The target is a secreted protein from Actinomycetes, and the sequence shown may be one domain of it.

Target sequence: MGIWRRLFGSGAPEGFTGELAKDEHVLASAATGEGFLVATTLGLWLPGPRRLGWHLVSKASWSGSALSVVEAEEDGLAGEAVLLRDLPAVRYPLATPGKVPEVVHARVTGSIRSRHRNEDPGAWFLQRKVPGRDGVVLQVRPDPDADAARVREIAAETAAKIAALRVDS

The binder is a small helical protein of 77 residues.

Starting binder sequence: NLSEEEMDEFFEILLNKLKEQGVDKLEAEDILRIVVKDGKPPEKFKLAVNLGWDEFSEKQREYAKQMAKALGVEIKQ

Predicted complex (target, then binder):
């Protein structure tokens, strides 16, 4: 497929009622249940419709018949670090998936600029690109059984260290 | 006007120049979408046109001039 069609091709599907932002462009779409999944340059639109920024998709998995999406909700700040909590996975059956699984995978993985596992307390530390903004955000996702106060403390210290490195560079 | 093949080549050259300037692939593609669909040329796009100038055909250079005029962008020749 030529680059022109890949970059400037499709618009929103007929019947989609989401209000795309001015600089937002559709990359792929598929019907699911009574609505649509619409992948755009700013995020993944879920049935509702509701847009989920790529930086708030913790995981997306394609089974061959359904896309399973794990949404992260923001659970406060620790300094400049954003604390996240994963919501239960939701399955979206796609009888005609088109390019949705491929685009979702590329956008989710492409938003992750670095990833580090902290073992004690257990947590994932990620630098994520926020769509439509410059730079990255430090996201910290504690394990369910991790000591929340300790995770917040380490998250704030990590954010401060990252900020200090940018000043010294 | 450019053929579909000539248009693909023109934008591939621009995409490559953006990537050579350290713009990641997905960001470079989104820059091109914004320029084409919204007419908002960032400085990186202007630079990519100038860096790609020697690789454009005569028809592609004419197309680039028309885009630059429509967008209010100055290009070096």
């Amino acid at each position: 497929m030529g680059i022109w069609r890949r970059l400037f091709g499709s618009g929103a599907p007929e019947g989609f009622t989401g209000e795309l932002a001015k600089d937002e462009h559709v990359l792929a779409s598929a019907a699911t249940g009574e609505g649509f999944l619409v992948a755009t340059t700013l995020g993944l639109w879920l049935p509702g419709p509701r847009r989920l920024g790529w930086h708030l998709v913790s995981k997306a998995s394609w089974s061959g018949s359904a896309l399973s999406v794990v949404e992260a909700e923001e659970d406060g700040l620790a300094g400049e670090a954003v604390l996240l909590r994963d919501l239960p996975a939701v399955r979206y059956p796609l009888a005609t998936p088109g390019k949705v699984p491929e685009v979702v995978h590329a956008r989710v993985t492409g938003s992750i600029r670095s990833r580090h596992r902290n073992e004690d307390p257990g947590a994932w530390f990620l630098q994520r690109k926020v769509p439509g903004r410059d730079g990255v955000v430090l996201q910290v996702r504690p394990d369910p059984d991790a000591d929340a106060a300790r995770v917040r403390e380490i998250a704030a210290e990590t954010a401060a260290k990252i900020a200090a490195l940018r000043v010294d560079s | 006007n450019l053929s579909e093949e000539e248009m693909d080549e023109f934008f591939e050259i621009l995409l490559n120049k953006l990537k050579e300037q350290g713009v990641d692939k997905l960001e470079a593609e989104d820059i091109l979408r914004i320029v084409v669909k919204d007419g908002k040329p960032p400085e990186k796009f202007k630079l990519a046109v100038n860096l790609g100038w020697d690789e454009f055909s005569e028809k592609q250079r004419e197309y680039a001039k028309q885009m630059a005029k429509a967008l209010g962008v100055e290009i070096k020749q």

The site on the target centers on a short helix near its start, where Trp4, Leu7 and Phe8 offer greasy surface and Arg5 and Arg6 carry positive charge. Around it lie Arg107 from another helix, Leu27 from a strand, and the loop residues Lys22, Asp23, His25 and Thr41. In the starting model, the binder's first two helices covered this patch. Phe11, Leu32 and Val36 supplied greasy contacts, while Glu4, Glu29 and Asp30 formed salt bridges, which are pairings of opposite charges, with Arg5, Arg6 and Arg107. The structures and binding effects described here are all computed estimates, and only experiments could confirm them.

The first step put glycine in place of Lys37, on the binder's second helix. With this change, the predicted affinity of the binder for the target stayed about where it was. Lys37 had lain against the target's Phe8 and His25, whereas Gly37 made only slight contact with His25. Elsewhere, the binder's Asp38 lost a hydrogen bond to His25, but the backbone of Arg33 gained one to the same residue. These small exchanges may have offset each other. The starting design remained the current lead.

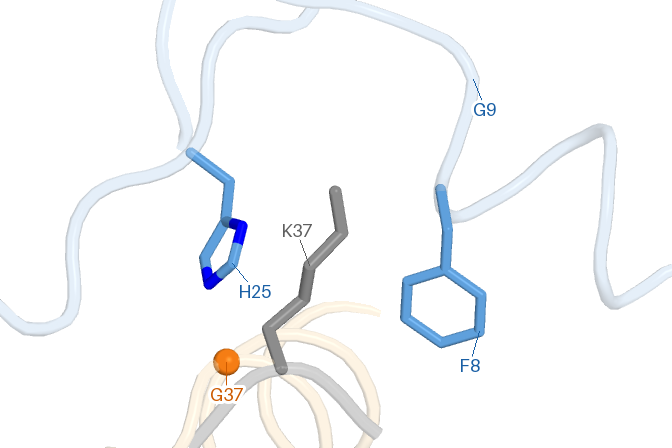
Glycine (orange) in place of the binder's Lys37 (gray), with the target's Phe8, Gly9 and His25 in blue. Here and below, any dashes link polar atoms that lie close in one sampled model; the text goes by what most predictions agree on, which may be fewer bonds.

The next step made four changes together: aspartate in place of Glu4, alanine in place of Glu29, glutamate in place of Asp30, and serine in place of Asp38. In silico, this set should lower affinity for the target. In the lead, Glu4 paired with the target's Arg5, Glu29 with Arg6 and Asp30 with Arg107, while Asp38 hydrogen-bonded to His25 despite sitting near the like-charged Asp23. The model gave no reliable placement for the new version. Removing negative charge beside a cluster of arginines is a plausible cause, but the four effects cannot be separated. The lead did not change.

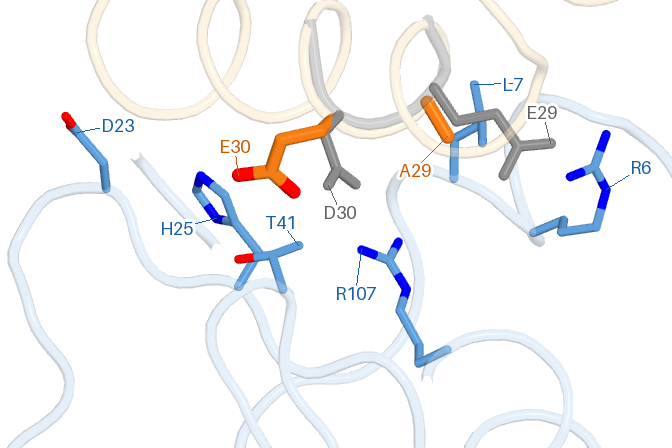
Alanine in place of the binder's Glu29 and glutamate in place of Asp30, laid onto the earlier pose, with the target's Arg6, Leu7, Asp23, His25, Thr41 and Arg107.

Next, alanine was tried in place of Arg33, in the middle of the second helix. Here's the takeaway for this change: predicted binding deteriorated. The side chain of Arg33 had hydrogen-bonded to the backbone of the target's Leu7 and lain across Leu7, Phe8, His25 and Leu27, even with the like-charged Arg107 nearby. Alanine's side chain is probably too small to replace any of that, and the model could not place the variant with confidence. The starting design was kept once more.

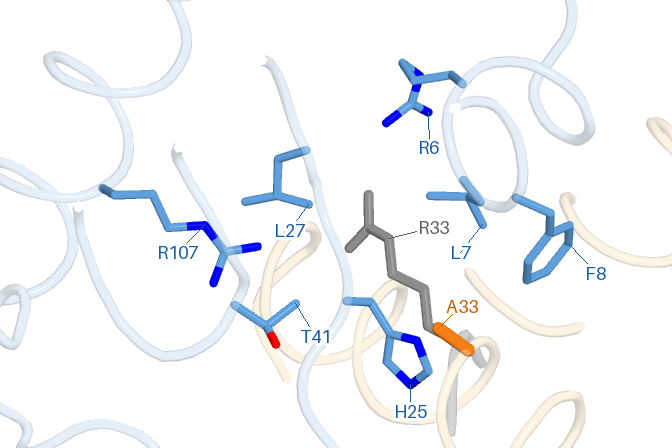
Alanine in place of the binder's Arg33, laid onto the earlier pose, with the target's Arg6, Leu7, Phe8, His25, Leu27, Thr41 and Arg107.

The following step placed alanine in place of Pro41, in the loop after the second helix. With this change, the predicted affinity of the binder for the target rose. Neither residue had a steady contact with the target. The model did show the binder's Glu12 newly resting on the target's Ile3, and Asp38 on Asp23, but these distant shifts do not clearly explain the gain. The alanine version became the current lead.

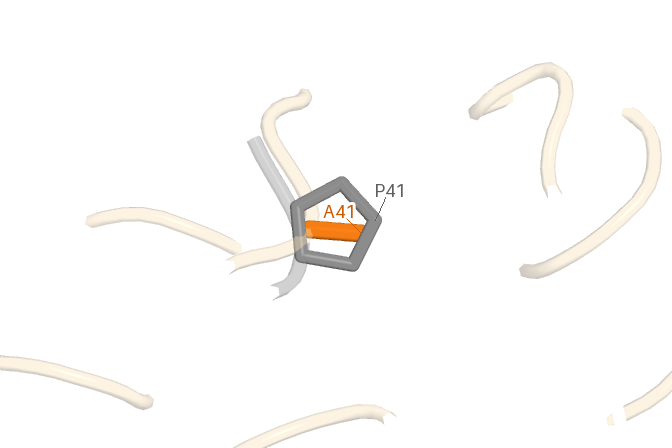
Alanine in place of the binder's Pro41, with no target residue close enough to be drawn.

Alanine was then tried in place of Ile34, on the second helix. In silico, this change should raise affinity for the target. Ile34 had only grazed the target's His25, and Ala34 made no steady contact at all. The contacts therefore don't account for the improvement; they show only that little was given up. This version, with both alanines, became the current lead.

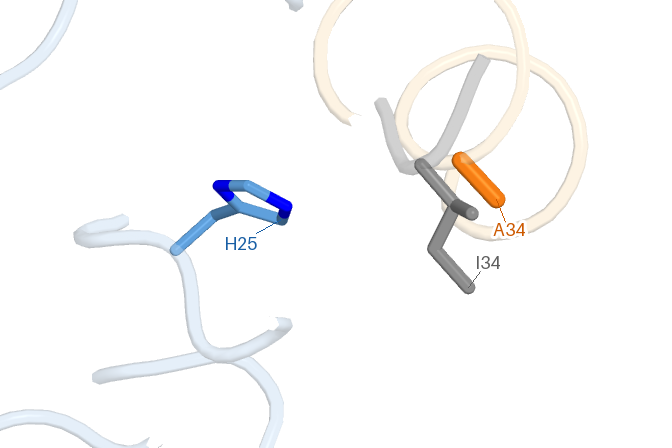
Alanine in place of the binder's Ile34, with the target's His25.

The next step put lysine in place of Asp54, on the third helix. Here's the takeaway for this change: predicted binding held steady. The position had no steady contact with the target under either residue, which fits a charge reversal having little effect. The binder's Asp30 did lose its packing against the target's Thr41. The lead stayed as it was.

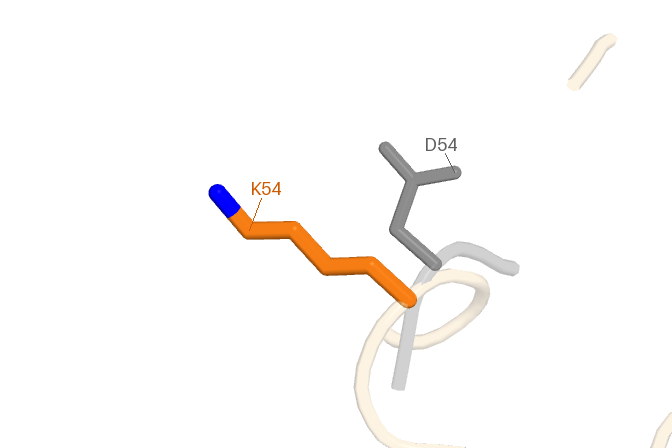
Lysine in place of the binder's Asp54, with no target residue close enough to be drawn.

Serine was next tried in place of Lys59, on the fourth helix. With this change, the predicted affinity of the binder for the target stayed about level. This site, too, was away from the interface before and after. The binder's Leu32 lost its contact with the target's Leu7 in the new model, yet the prediction barely registered it. The lead was again retained.

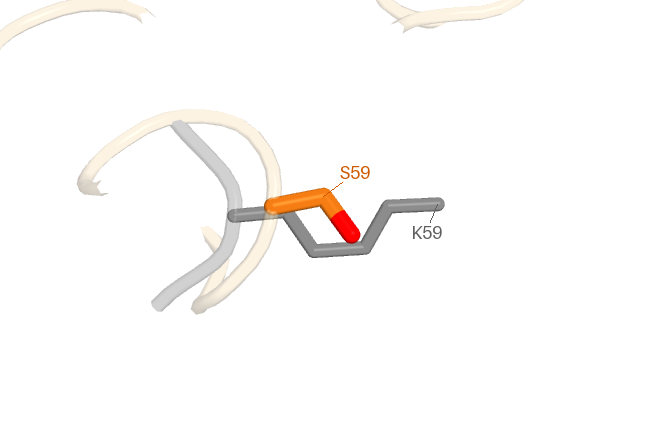
Serine in place of the binder's Lys59, with no target residue close enough to be drawn.

Attention returned to Arg33, this time with leucine in its place. In silico, this change should lower affinity for the target. Leu33 still packed against the target's Leu7, Phe8 and His25, but it lost the contact with Leu27 and the hydrogen bond to the backbone of Leu7. Nearby, the binder's Leu32 let go of Leu7 and Phe8. Leucine is greasy but cannot form a side-chain hydrogen bond, so packing alone was probably not enough here. The lead was unchanged.

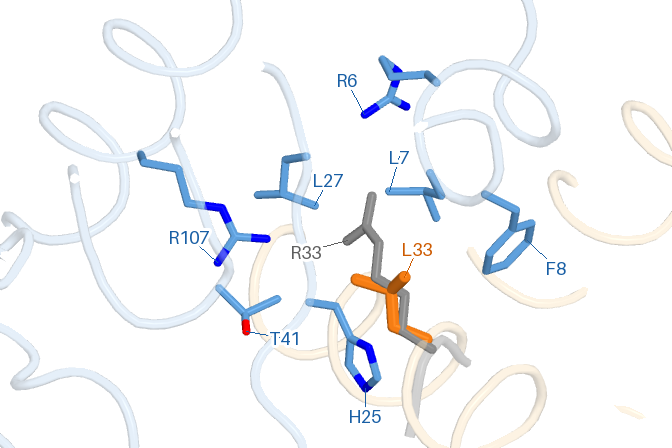
Leucine in place of the binder's Arg33, with the target's Arg6, Leu7, Phe8, His25, Leu27, Thr41 and Arg107.

A further step put tyrosine in place of Arg33. Here's the takeaway for this change: predicted binding deteriorated badly. Arg33 still held the contacts already described, and none could be assigned to Tyr33 because its placement was unreliable. Tyrosine has a polar tip, but its stiff, uncharged ring is likely a poor stand-in for arginine's long, flexible, charged chain. The lead kept its arginine.

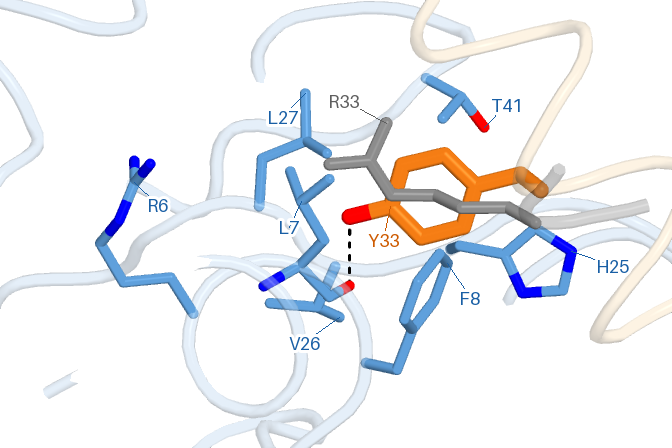
Tyrosine in place of the binder's Arg33, with the target's Arg6, Leu7, Phe8, His25, Val26, Leu27 and Thr41.

The next step combined methionine in place of Phe11, aspartate in place of Glu29, tryptophan in place of Leu32, and lysine in place of Arg33. With these changes, the predicted affinity of the binder for the target fell sharply. In the lead, Phe11 packed on the target's Trp4 and Phe8, Leu32 on Leu7 and Phe8, and Glu29 paired with Arg6. The variant had no dependable pose. Several well-used side chains changed size or shape at once, which may have upset the fit, but no one change can be blamed. The lead stood.

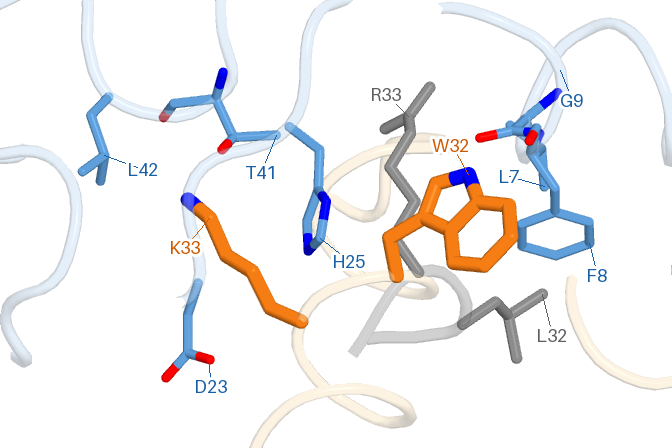
Tryptophan in place of the binder's Leu32 and lysine in place of Arg33, laid onto the earlier pose, with the target's Leu7, Phe8, Gly9, Asp23, His25, Thr41 and Leu42.

Then came leucine in place of Asp24, alanine in place of Asp30, and methionine in place of Lys37. In silico, this trio should greatly lower affinity for the target. Asp24 had paired with the target's Arg113 and Asp30 with Arg107, while Lys37 packed on Phe8 and His25 and hydrogen-bonded to the backbone of Ser10. The new contacts could not be read reliably. Losing two acids that faced arginines probably hurt, though the share of each change is unknown. The lead was not replaced.

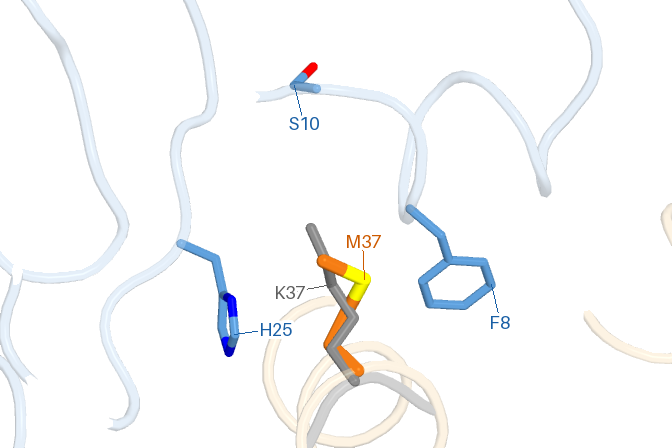
Methionine in place of the binder's Lys37, laid onto the earlier pose, with the target's Phe8, Ser10 and His25.

Another step joined methionine in place of Glu12, glutamate in place of Asp24, and phenylalanine in place of Val36. Here's the takeaway for this set: predicted binding deteriorated greatly. Met12 kept the contact with the target's Ile3, but Glu24 lost the salt bridge to Arg113, and Phe36 touched Phe8 without Trp4, which Val36 had also reached. The whole binder shifted, and Leu32 and Arg33 both lost contact with Phe8. The bulkier ring at position 36 may have forced the shift, but the changes came together. The lead remained in place.

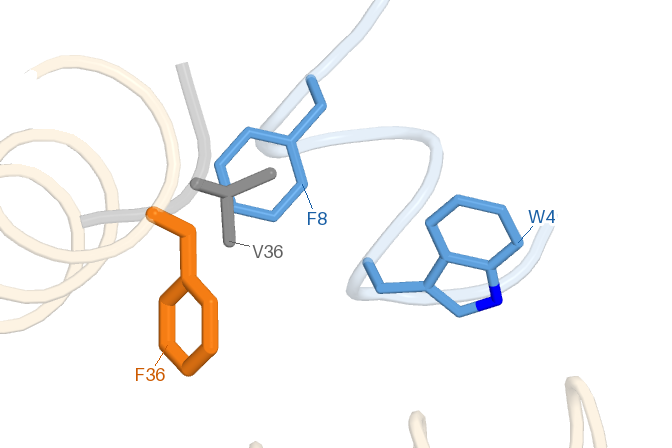
Phenylalanine in place of the binder's Val36, with the target's Trp4 and Phe8.

The next step placed glutamate in place of Asn16, isoleucine in place of Val23, and lysine in place of Asp54. With these changes, the predicted affinity of the binder for the target rose. None of the three positions had a steady contact with the target before or after, so the contacts offer no explanation. Lys54 alone had made no difference in this same lead, which suggests that the gain needed one or both of the others. All three changes were carried forward in a new current lead.

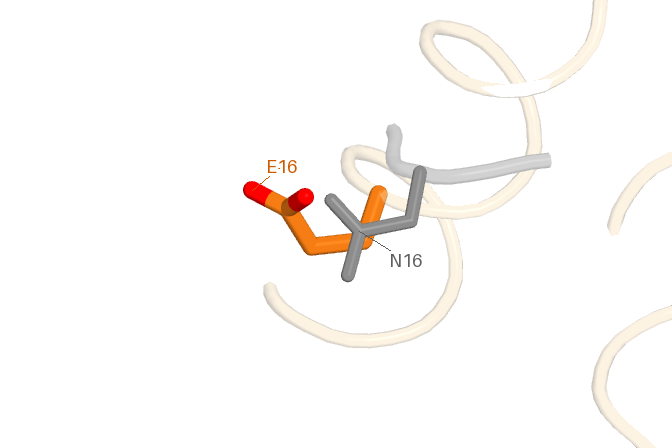
Glutamate in place of the binder's Asn16, with no target residue close enough to be drawn.

Four changes followed: valine in place of Met7, asparagine in place of Lys40, tyrosine in place of Lys44, and proline in place of Lys76. In silico, this set should raise affinity for the target. Val7 still packed on the target's Trp4, as Met7 had. Asn40 barely met Asp23, giving up the salt bridge Lys40 had made, and positions 44 and 76 touched nothing steadily. The binder's Asp30 regained its packing on Thr41. That is too little to explain the gain or divide it among the four. This version became the current lead.

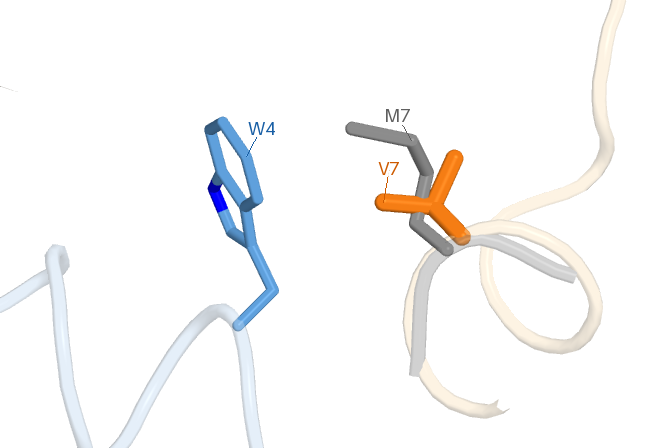
Valine in place of the binder's Met7, with the target's Trp4.

A further step set aspartate in place of Glu12, lysine in place of Arg33, and valine in place of Asp38. Here's the takeaway for this set: predicted binding deteriorated greatly. In the lead, Glu12 rested on the target's Ile3, Arg33 held Leu7, Phe8 and His25, and Asp38 hydrogen-bonded to His25. The variant's pose was not trustworthy. Lysine keeps the positive charge of arginine but not its broad, flat end group, and valine cannot form a side-chain hydrogen bond; either loss may have contributed. The lead was left untouched.

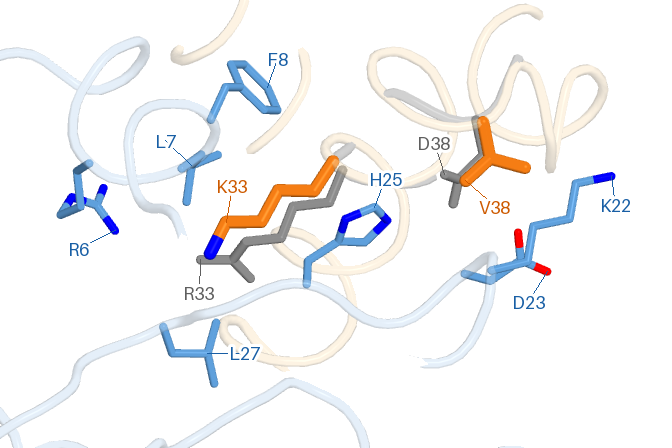
Lysine in place of the binder's Arg33 and valine in place of Asp38, laid onto the earlier pose, with the target's Arg6, Leu7, Phe8, Lys22, Asp23, His25 and Leu27.

The best design overall was therefore the one that gained Val7, Asn40, Tyr44 and Pro76 on top of the earlier accepted changes. Its predicted affinity was far better than that of the starting design, and its modelled interface was confident.

Final binder sequence: NLSEEEVDEFFEILLEKLKEQGIDKLEAEDILRAVVKDGNAPEYFKLAVNLGWKEFSEKQREYAKQMAKALGVEIPQ

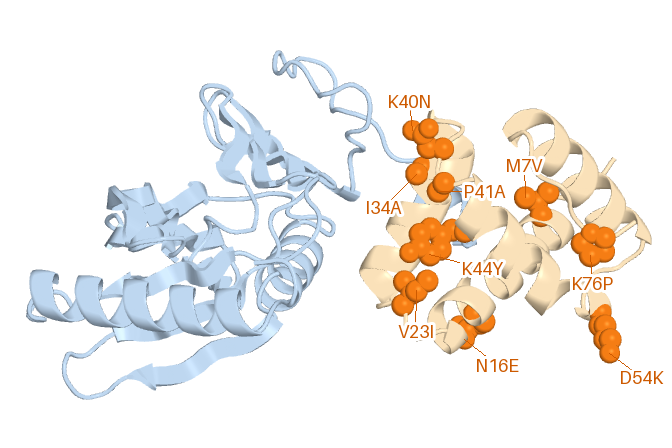
The whole final complex, with the target in pale blue, the binder in pale orange, and the side chains that differ from the start as orange spheres.

For this target, the predictions favor a binder that keeps arginine at position 33, where a long, charged side chain can both pack and hydrogen-bond. Alanine, leucine and tyrosine each did worse there on their own, and lysine appeared only in sets that failed. Around it, the predictions favor greasy side chains that fit the target's Trp4, Leu7 and Phe8: Phe11, Leu32 and Val36, with valine also accepted at position 7. They also favor acids at positions 4, 29 and 30, facing Arg5, Arg6 and Arg107, and Asp38 beside His25. Support for these greasy and acidic positions is less certain, because their replacements were tested only in groups. Lys37 looks more forgiving, since glycine alone cost nothing noticeable. What to avoid, on this evidence, is trimming or stiffening position 33, or altering several contact residues at once. The predicted gains came instead from changes mostly at positions with little or no contact with the target, for reasons the modelled contacts do not reveal.